A single tyrosine, the only aromatic residue in the target, sits amid the charged and aliphatic side chains of a helical binding site. The target is a methyl-accepting chemotaxis protein from Rhodomicrobium, possibly just one domain of it, and the binder is a nanobody. All structures and binding effects described here are computed, not measured.

Target sequence: MPMKLTVADLKSLKALLRYARELIDDAANTSRAADDTARHIRLRSLSRQVDDELDSLAQSLAAAERAAKS

Starting nanobody: EVQLQASGGGLVQAGGSLRLSCAASGSSFIIGRMAWYRQSPGKERELVAKSMVRSTSYADSVKGRFTISNDAAKNTVDLQMNSLKPEDTAVYYCNALVVTDVGGVLDDDDVWGQGTQVTVSS

Backbone model:
């Protein structure tokens, strides 16, 4: 059976990806300043994918927290 | 728990300068990024300046006049505001993305400091 992520696991994953998103945004900004437009576009796309995963994690965390309060 | 303390606001004539400072304190944290926002009455809070690991960014309305800088040894971020205009009048807030480690569990937080009033008279 697949293991279920705990509230603590979900919090740590969210924190790690939130920080990673900031680093990706920093890299995208640096690429734009260097006129590397193609890399800037690719890095912005990667940042959006991390946002999608953060949204998924936020939903999972909220559900896990509700279940813990029941 | 991480707390941000902002200071340096006040009243200044147009064309003058002010320096805002924001200090982070707490235990077992890292700062992922620090920023200054401002809010004028009747308007939404807007980003003024952002200091990331390598790069900085600024609102178009402040480019060339404001400079964000940090001091990692003191966990502070400063906003140097030059050539101030009446339009810069607002409450200024510092903000940080913080990652904490409590008992091996990481948590992220957007931490806000208290506002400091900046008033620029014409």
């Amino acid at each position: 059976m697949p293991m279920k992520l705990t509230v603590a696991d979900l919090k740590s994953l969210k924190a790690l990806l939130r920080y990673a998103r900031e680093l990706i945004d920093d890299a995208a900004n640096t690429s734009r300043a260097a006129d590397d437009t193609a890399r800037h576009i690719r890095l912005r796309s990667l940042s959006r994918q991390v946002d999608d995963e953060l949204d998924s994690l936020a939903q999972s965390l909220a559900a896990a927290e509700r279940a813990a309060k029941s | 728990e991480v707390q941000l303390q902002a200071s340096g606001g006040g009243l200044v004539q147009a064309g003058g300068s002010l320096r805002l400072s924001c200090a982070a304190s707490g235990s077992s944290f890292i700062i992922g990024r620090m920023a200054w926002y401002r809010q004028s009455p009747g308007k939404e809070r807007e980003l003024v300046a952002k200091s990331m690991v390598r790069s900085t960014s600024y609102a178009d309305s402040v480019k060339g006049r404001f400079t964000i800088s940090n001091d990692a040894a003191k966990n502070t971020v400063d906003l140097q505001m030059n050539s101030l205009k009446p339009e810069d009048t607002a409450v200024y807030y510092c903000n940080a993305l913080v990652v904490t480690d409590v008992g091996g569990v990481l948590d992220d937080d957007d931490v806000w400091g208290q506002g400091t009033q900046v008033t620029v008279s014409s």

Numbering runs sequentially along each chain, without an antibody scheme. Every swap is made in the nanobody and judged against the reference, the best design so far.

## Round 1: Position 32

Gly32Tyr, in CDR1, greatly reduces predicted binding. The glycine only grazes target Tyr19, and with tyrosine in its place the complex cannot be modelled reliably. There may be too little room for an aromatic ring.

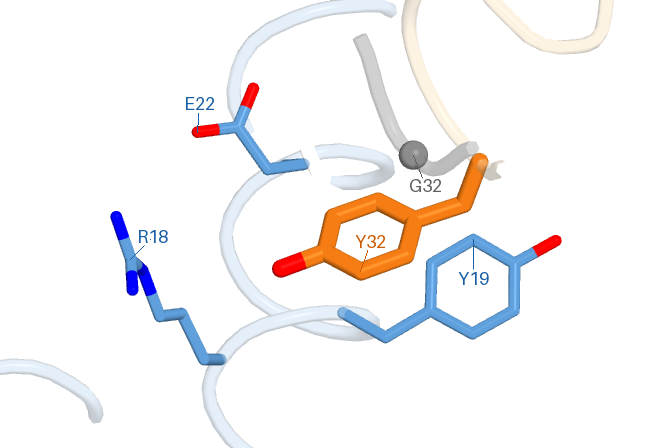
Gly32Tyr beside target Arg18, Tyr19 and Glu22, with the old side chain gray, the new one orange and target residues blue. Throughout, dashed lines are the polar contacts of just the one model drawn; the text counts only contacts that most of the models share.

## Round 2: Two arginines in CDR2

With Met52Arg and Ser55Arg together, predicted binding is sharply reduced. Met52 rests against target Asp26 and Asn29, and Ser55 hydrogen-bonds to both. The variant has no dependable placement, and this round alone cannot say which arginine is responsible.

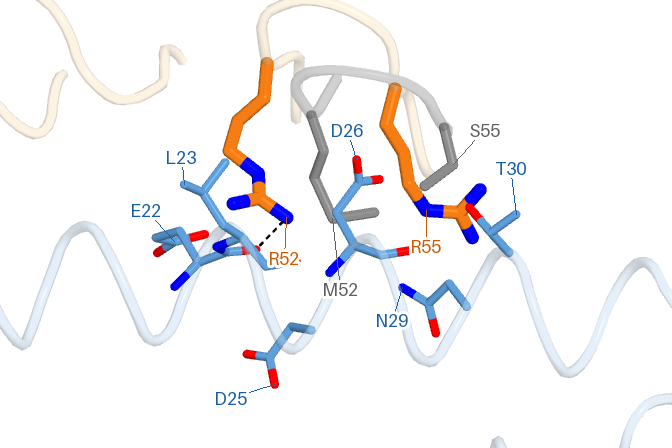
Met52Arg and Ser55Arg near target Glu22, Asp25, Asp26 and Asn29.

## Round 3: Position 32 again

Gly32Thr reduces predicted binding, though less severely than tyrosine. The glycine's faint contact with target Tyr19 again gives way to an uncertain complex, suggesting that even a modest branched side chain crowds this spot.

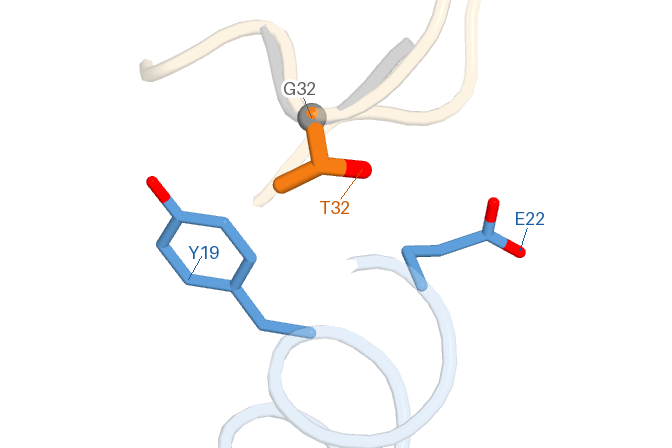
Gly32Thr beside target Tyr19 and Glu22.

## Round 4: Small polar residues and a glycine

Val53Ser, Arg54Asn, Ser55Gly and Asp108Ser leave predicted binding much reduced. In the reference, residues 53 to 55 each make a backbone hydrogen bond with target Asp26, Val53 touches target Leu23, and Asp108 forms a salt bridge with target Lys14. No reliable complex emerges, and the loss cannot be assigned to one swap.

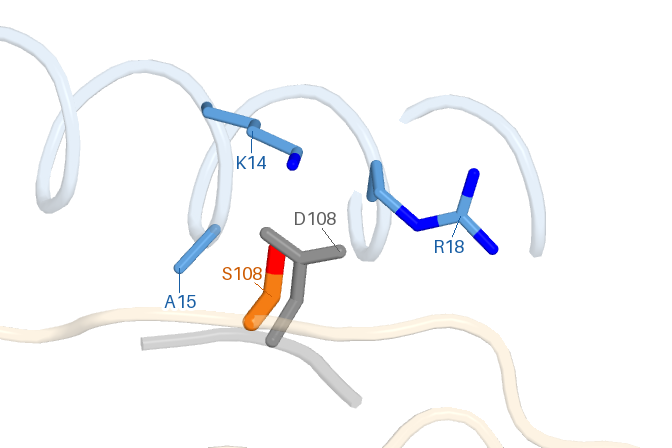
Asp108Ser near target Lys14, Ala15 and Arg18.

## Round 5: Four positions in CDR3

The combination of Leu97Asn, Val105Asp, Leu106Ser and Asp108Ile greatly reduces predicted binding. On the target, Leu97 lies against Arg18 and Glu22, Val105 against Ala8, and Leu106 against Ser12 and Leu16. Making all three polar while removing Asp108's charge plausibly costs both packing and a salt bridge, though the variant's position is too uncertain to tell.

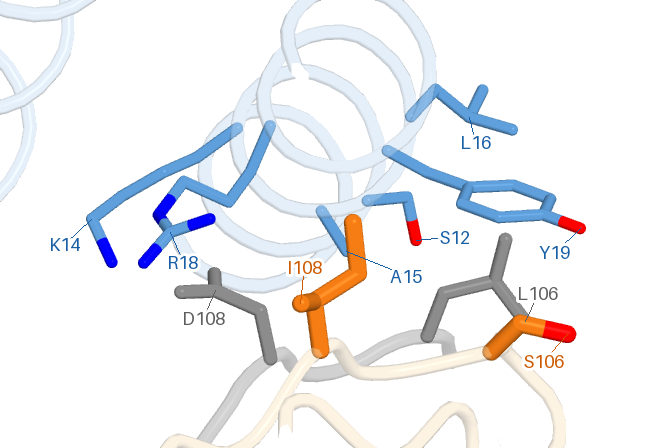
Asp108Ile and Leu106Ser, overlaid on the earlier design's pose, near target Ser12, Lys14, Leu16 and Arg18.

## Round 6: Positions 105 and 107

Predicted binding is heavily reduced by Val105Leu with Asp107Gly. Val105 contacts target Ala8, while Asp107 only brushes target Lys11 and Ala15. These modest contacts do not explain why the variant finds no convincing fit.

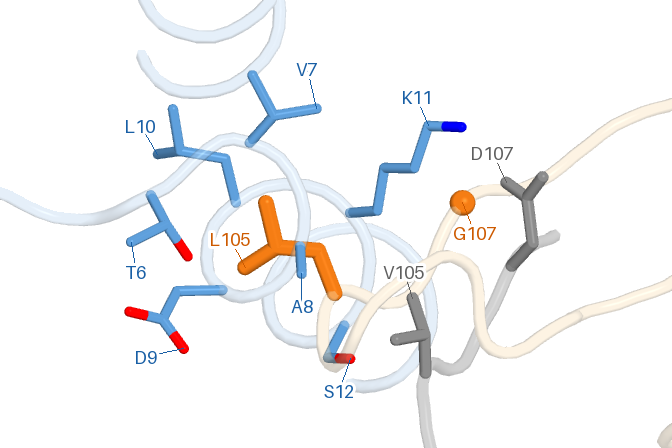
Val105Leu and Asp107Gly, overlaid on the earlier design's pose, near target Ala8, Lys11 and Ser12.

## Round 7: Position 52

Met52Arg alone improves predicted binding and becomes the reference. Methionine touched target Asp26 and Asn29. Arginine keeps the Asp26 contact and forms salt bridges with target Glu22 and Asp25, which apparently outweigh the loss of a backbone hydrogen bond between binder Thr56 and target Asn29. A long, positive side chain suits this acidic patch, so the loss in round 2 points to Ser55Arg, by itself or in that pairing.

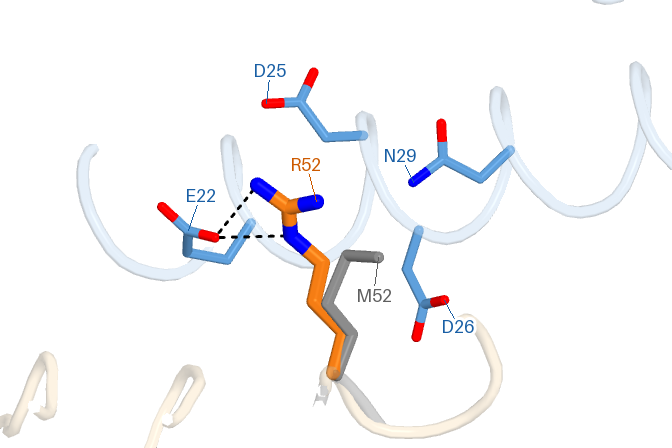
Met52Arg among target Glu22, Asp25, Asp26 and Asn29.

## Round 8: Two CDR3 aspartates

Asp108Glu with Asp110Thr greatly reduces predicted binding. The aspartates pair with the target's basic patch, Asp108 with Lys14 and Asp110 with Arg18. One swap lengthens an acid and the other removes one, so either could upset the pairing. The resulting complex is too doubtful to show which.

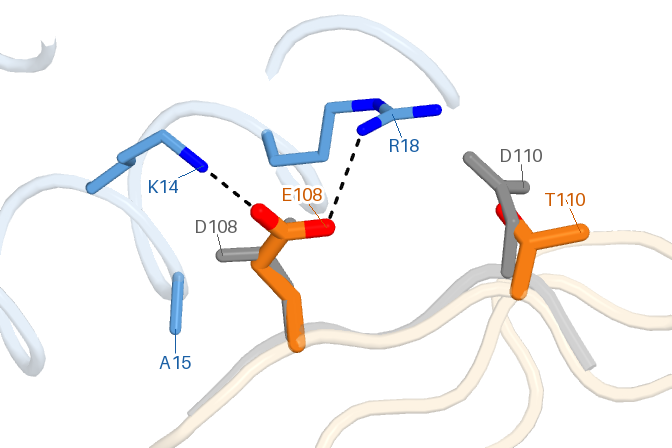
Asp108Glu and Asp110Thr near target Lys14, Ala15 and Arg18.

## Round 9: Position 30

After Ile30Ser, in CDR1, predicted binding is much reduced. Isoleucine leans on target Tyr19, and the serine variant has no trustworthy placement. In this reference, the ring seems to need the nonpolar cover that isoleucine supplies.

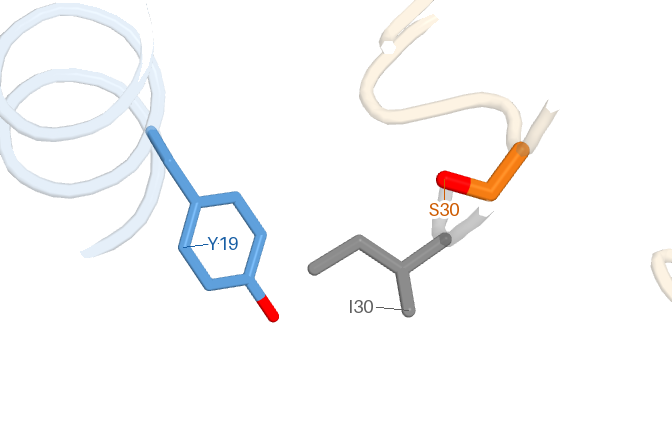
Ile30Ser beside target Tyr19.

## Round 10: Positions 55 and 103

Ser55Thr and Gly103Asp improve predicted binding, and both are carried forward. Threonine preserves serine's hydrogen bonds to target Asp26 and Asn29 and, with its extra methyl group, also touches target Thr30. Binder Arg54 gains a hydrogen bond to that same residue. Position 103 has no steady target contact before or after, so the contacts point toward Thr55, although neither swap is tested alone.

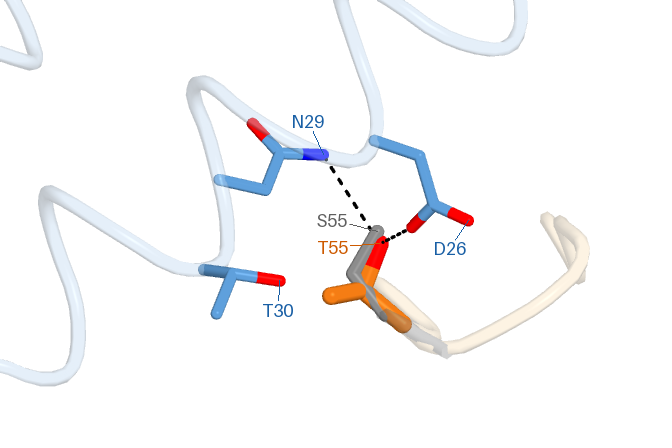
Ser55Thr beside target Asp26, Asn29 and Thr30.

## Round 11: Across the three loops

With Ile30Ser, Gly32Ala, Ser57Glu and Asp107Ile, predicted binding is improved, and all four enter the reference. Ser30 only skims target Tyr19, but Ala32 now sits against Tyr19 and Glu22, which glycine merely grazed. Binder Ile31 gains a backbone hydrogen bond with Tyr19, and binder Val99 also comes against it. This new cover may explain why Ser30 is tolerated here, unlike in round 9.

Elsewhere, Glu57 hydrogen-bonds to target Asn29, where serine made no steady contact, and Ile107 lies against target Lys11, which aspartate hardly reached. The credit belongs to the set.

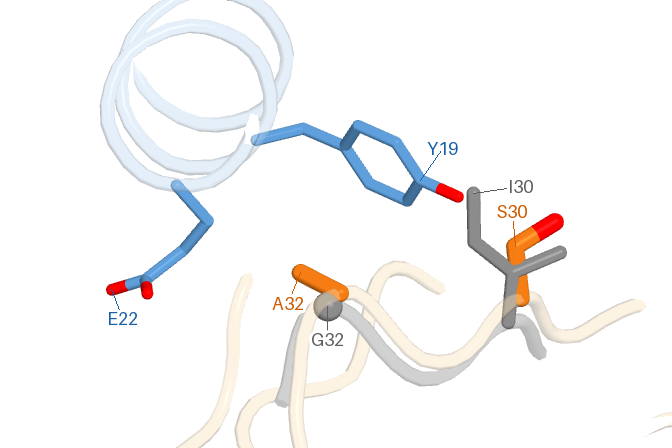
Gly32Ala and Ile30Ser beside target Tyr19 and Glu22.

## Round 12: CDR2 and position 99

Arg54Gly, Thr55Ser, Glu57Tyr and Val99Phe sharply reduce predicted binding. Arg54 and Thr55 both touch target Thr30, Glu57 bonds to target Asn29, and Val99 fits against target Ala15 and Tyr19. Trimming two side chains and adding two rings leaves no credible complex, and their separate effects are unknown.

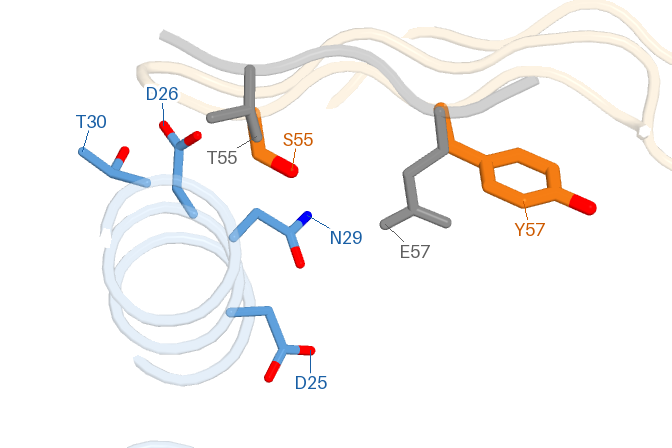
Thr55Ser and Glu57Tyr, overlaid on the earlier design's pose, near target Asp26, Asn29 and Thr30.

## Round 13: Position 106

Leu106Thr greatly reduces predicted binding. Threonine still touches target Ser12 and even adds a hydrogen bond between the two backbones, but it loses leucine's contact with target Leu16. The likely lesson is that nonpolar reach matters more here than an extra hydrogen bond.

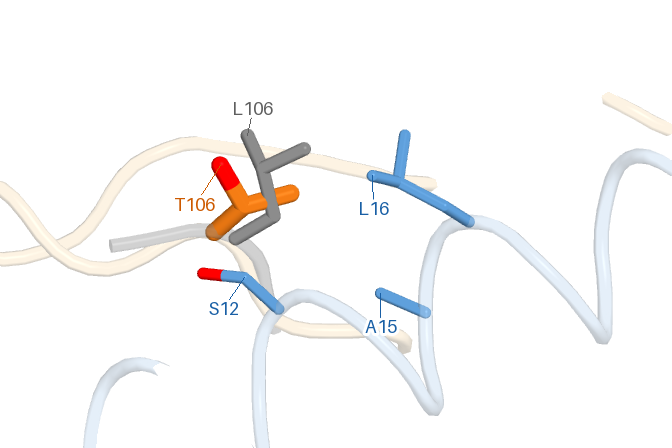
Leu106Thr near target Ser12, Ala15 and Leu16.

## Round 14: Positions 106 and 108

Predicted binding is far reduced with Leu106Ile and Asp108Leu. Asp108 by now forms salt bridges with both target Lys14 and Arg18, which leucine cannot do. Isoleucine branches nearer the backbone than Leu106 and may meet target Leu16 less well. With no reliable model of the complex, both explanations remain open.

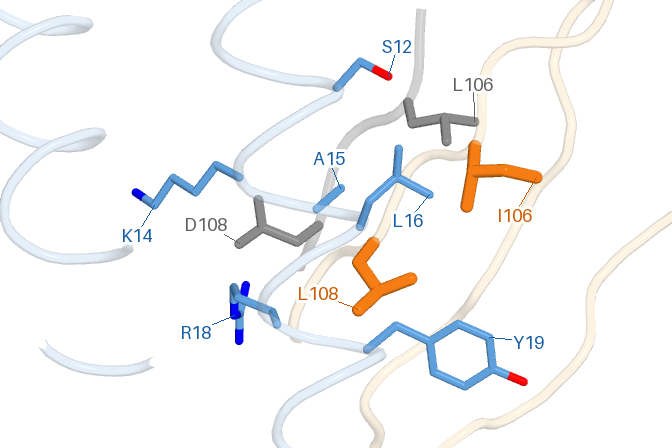
Asp108Leu and Leu106Ile near target Ser12, Lys14, Leu16 and Arg18.

## Round 15: Positions 31, 54, 55 and 99

Ile31Thr, Arg54Asn, Thr55Glu and Val99Gly bring a large reduction in predicted binding. Ile31 and Val99 engage target Tyr19, while Arg54 and Thr55 hold target Asp26 and Thr30. The variant cannot be placed with assurance. Lost cover on the tyrosine and repulsion between Glu55 and target Asp26 are both plausible causes.

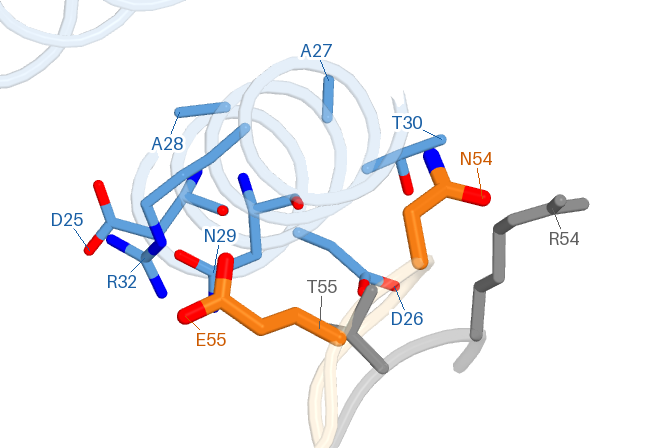
Thr55Glu and Arg54Asn, overlaid on the earlier design's pose, near target Asp25, Asp26, Asn29 and Thr30.

## Round 16: Positions 52 and 54

Arg52Glu with Arg54Leu leaves predicted binding greatly reduced. Arg52 bridges target Glu22 and Asp25, and Arg54 contacts target Asp26 and Thr30. No dependable complex forms in the model. An acid facing acids probably repels, though the leucine may contribute too.

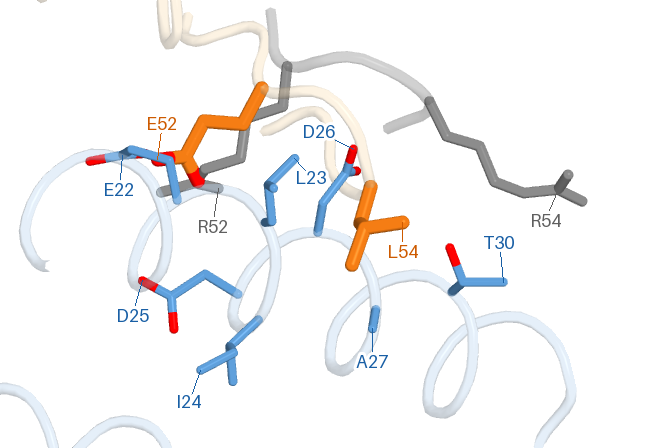
Arg52Glu and Arg54Leu, overlaid on the earlier design's pose, near target Glu22, Asp25, Asp26 and Thr30.

## What the target asks of a binder

The best design is the reference from round 11, carrying Ile30Ser, Gly32Ala, Met52Arg, Ser55Thr, Ser57Glu, Gly103Asp and Asp107Ile. Its interface is modelled with confidence, and its predicted binding is greatly improved over the start.

Final nanobody: EVQLQASGGGLVQAGGSLRLSCAASGSSFSIARMAWYRQSPGKERELVAKSRVRTTEYADSVKGRFTISNDAAKNTVDLQMNSLKPEDTAVYYCNALVVTDVDGVLIDDDVWGQGTQVTVSS

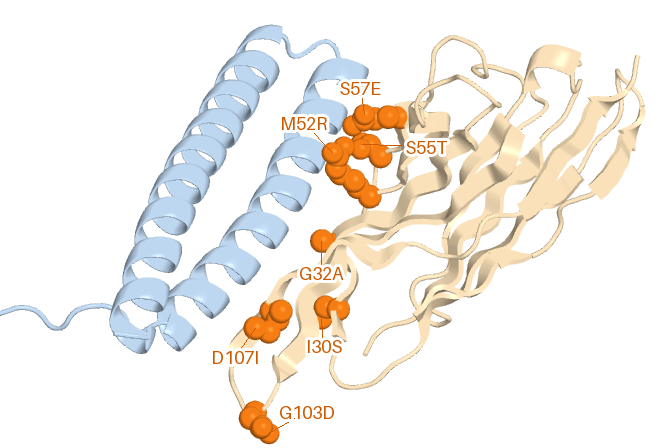
The whole final complex, with the target pale blue, the binder pale orange and side chains that differ from the start as orange spheres.

The predictions favor matching charge at two patches. Binder Arg33 and Arg52 face the target's acidic Glu22, with Arg52 also reaching Asp25, while binder Asp108 and Asp110 answer the target's basic Lys14 and Arg18. In CDR2, they favor backbone hydrogen bonds from residues 53 to 55 with target Asp26, a small hydroxyl side chain at 55, and a hydrogen-bonding partner such as Glu57 for target Asn29.

Nonpolar contacts complete the modelled interface: binder Ala32 and Val99 against target Tyr19, Leu106 reaching target Leu16, and Leu97, Val105 and Ile107 along the helix. The predictions argue against bulky or branched residues at 32, a shorter polar residue at 106, and uncovering Tyr19 without replacement contacts. Less directly, since these swaps come only in combinations, they disfavor long charged side chains at 55, an acid at 52, and changes to the CDR3 aspartates at 108 and 110.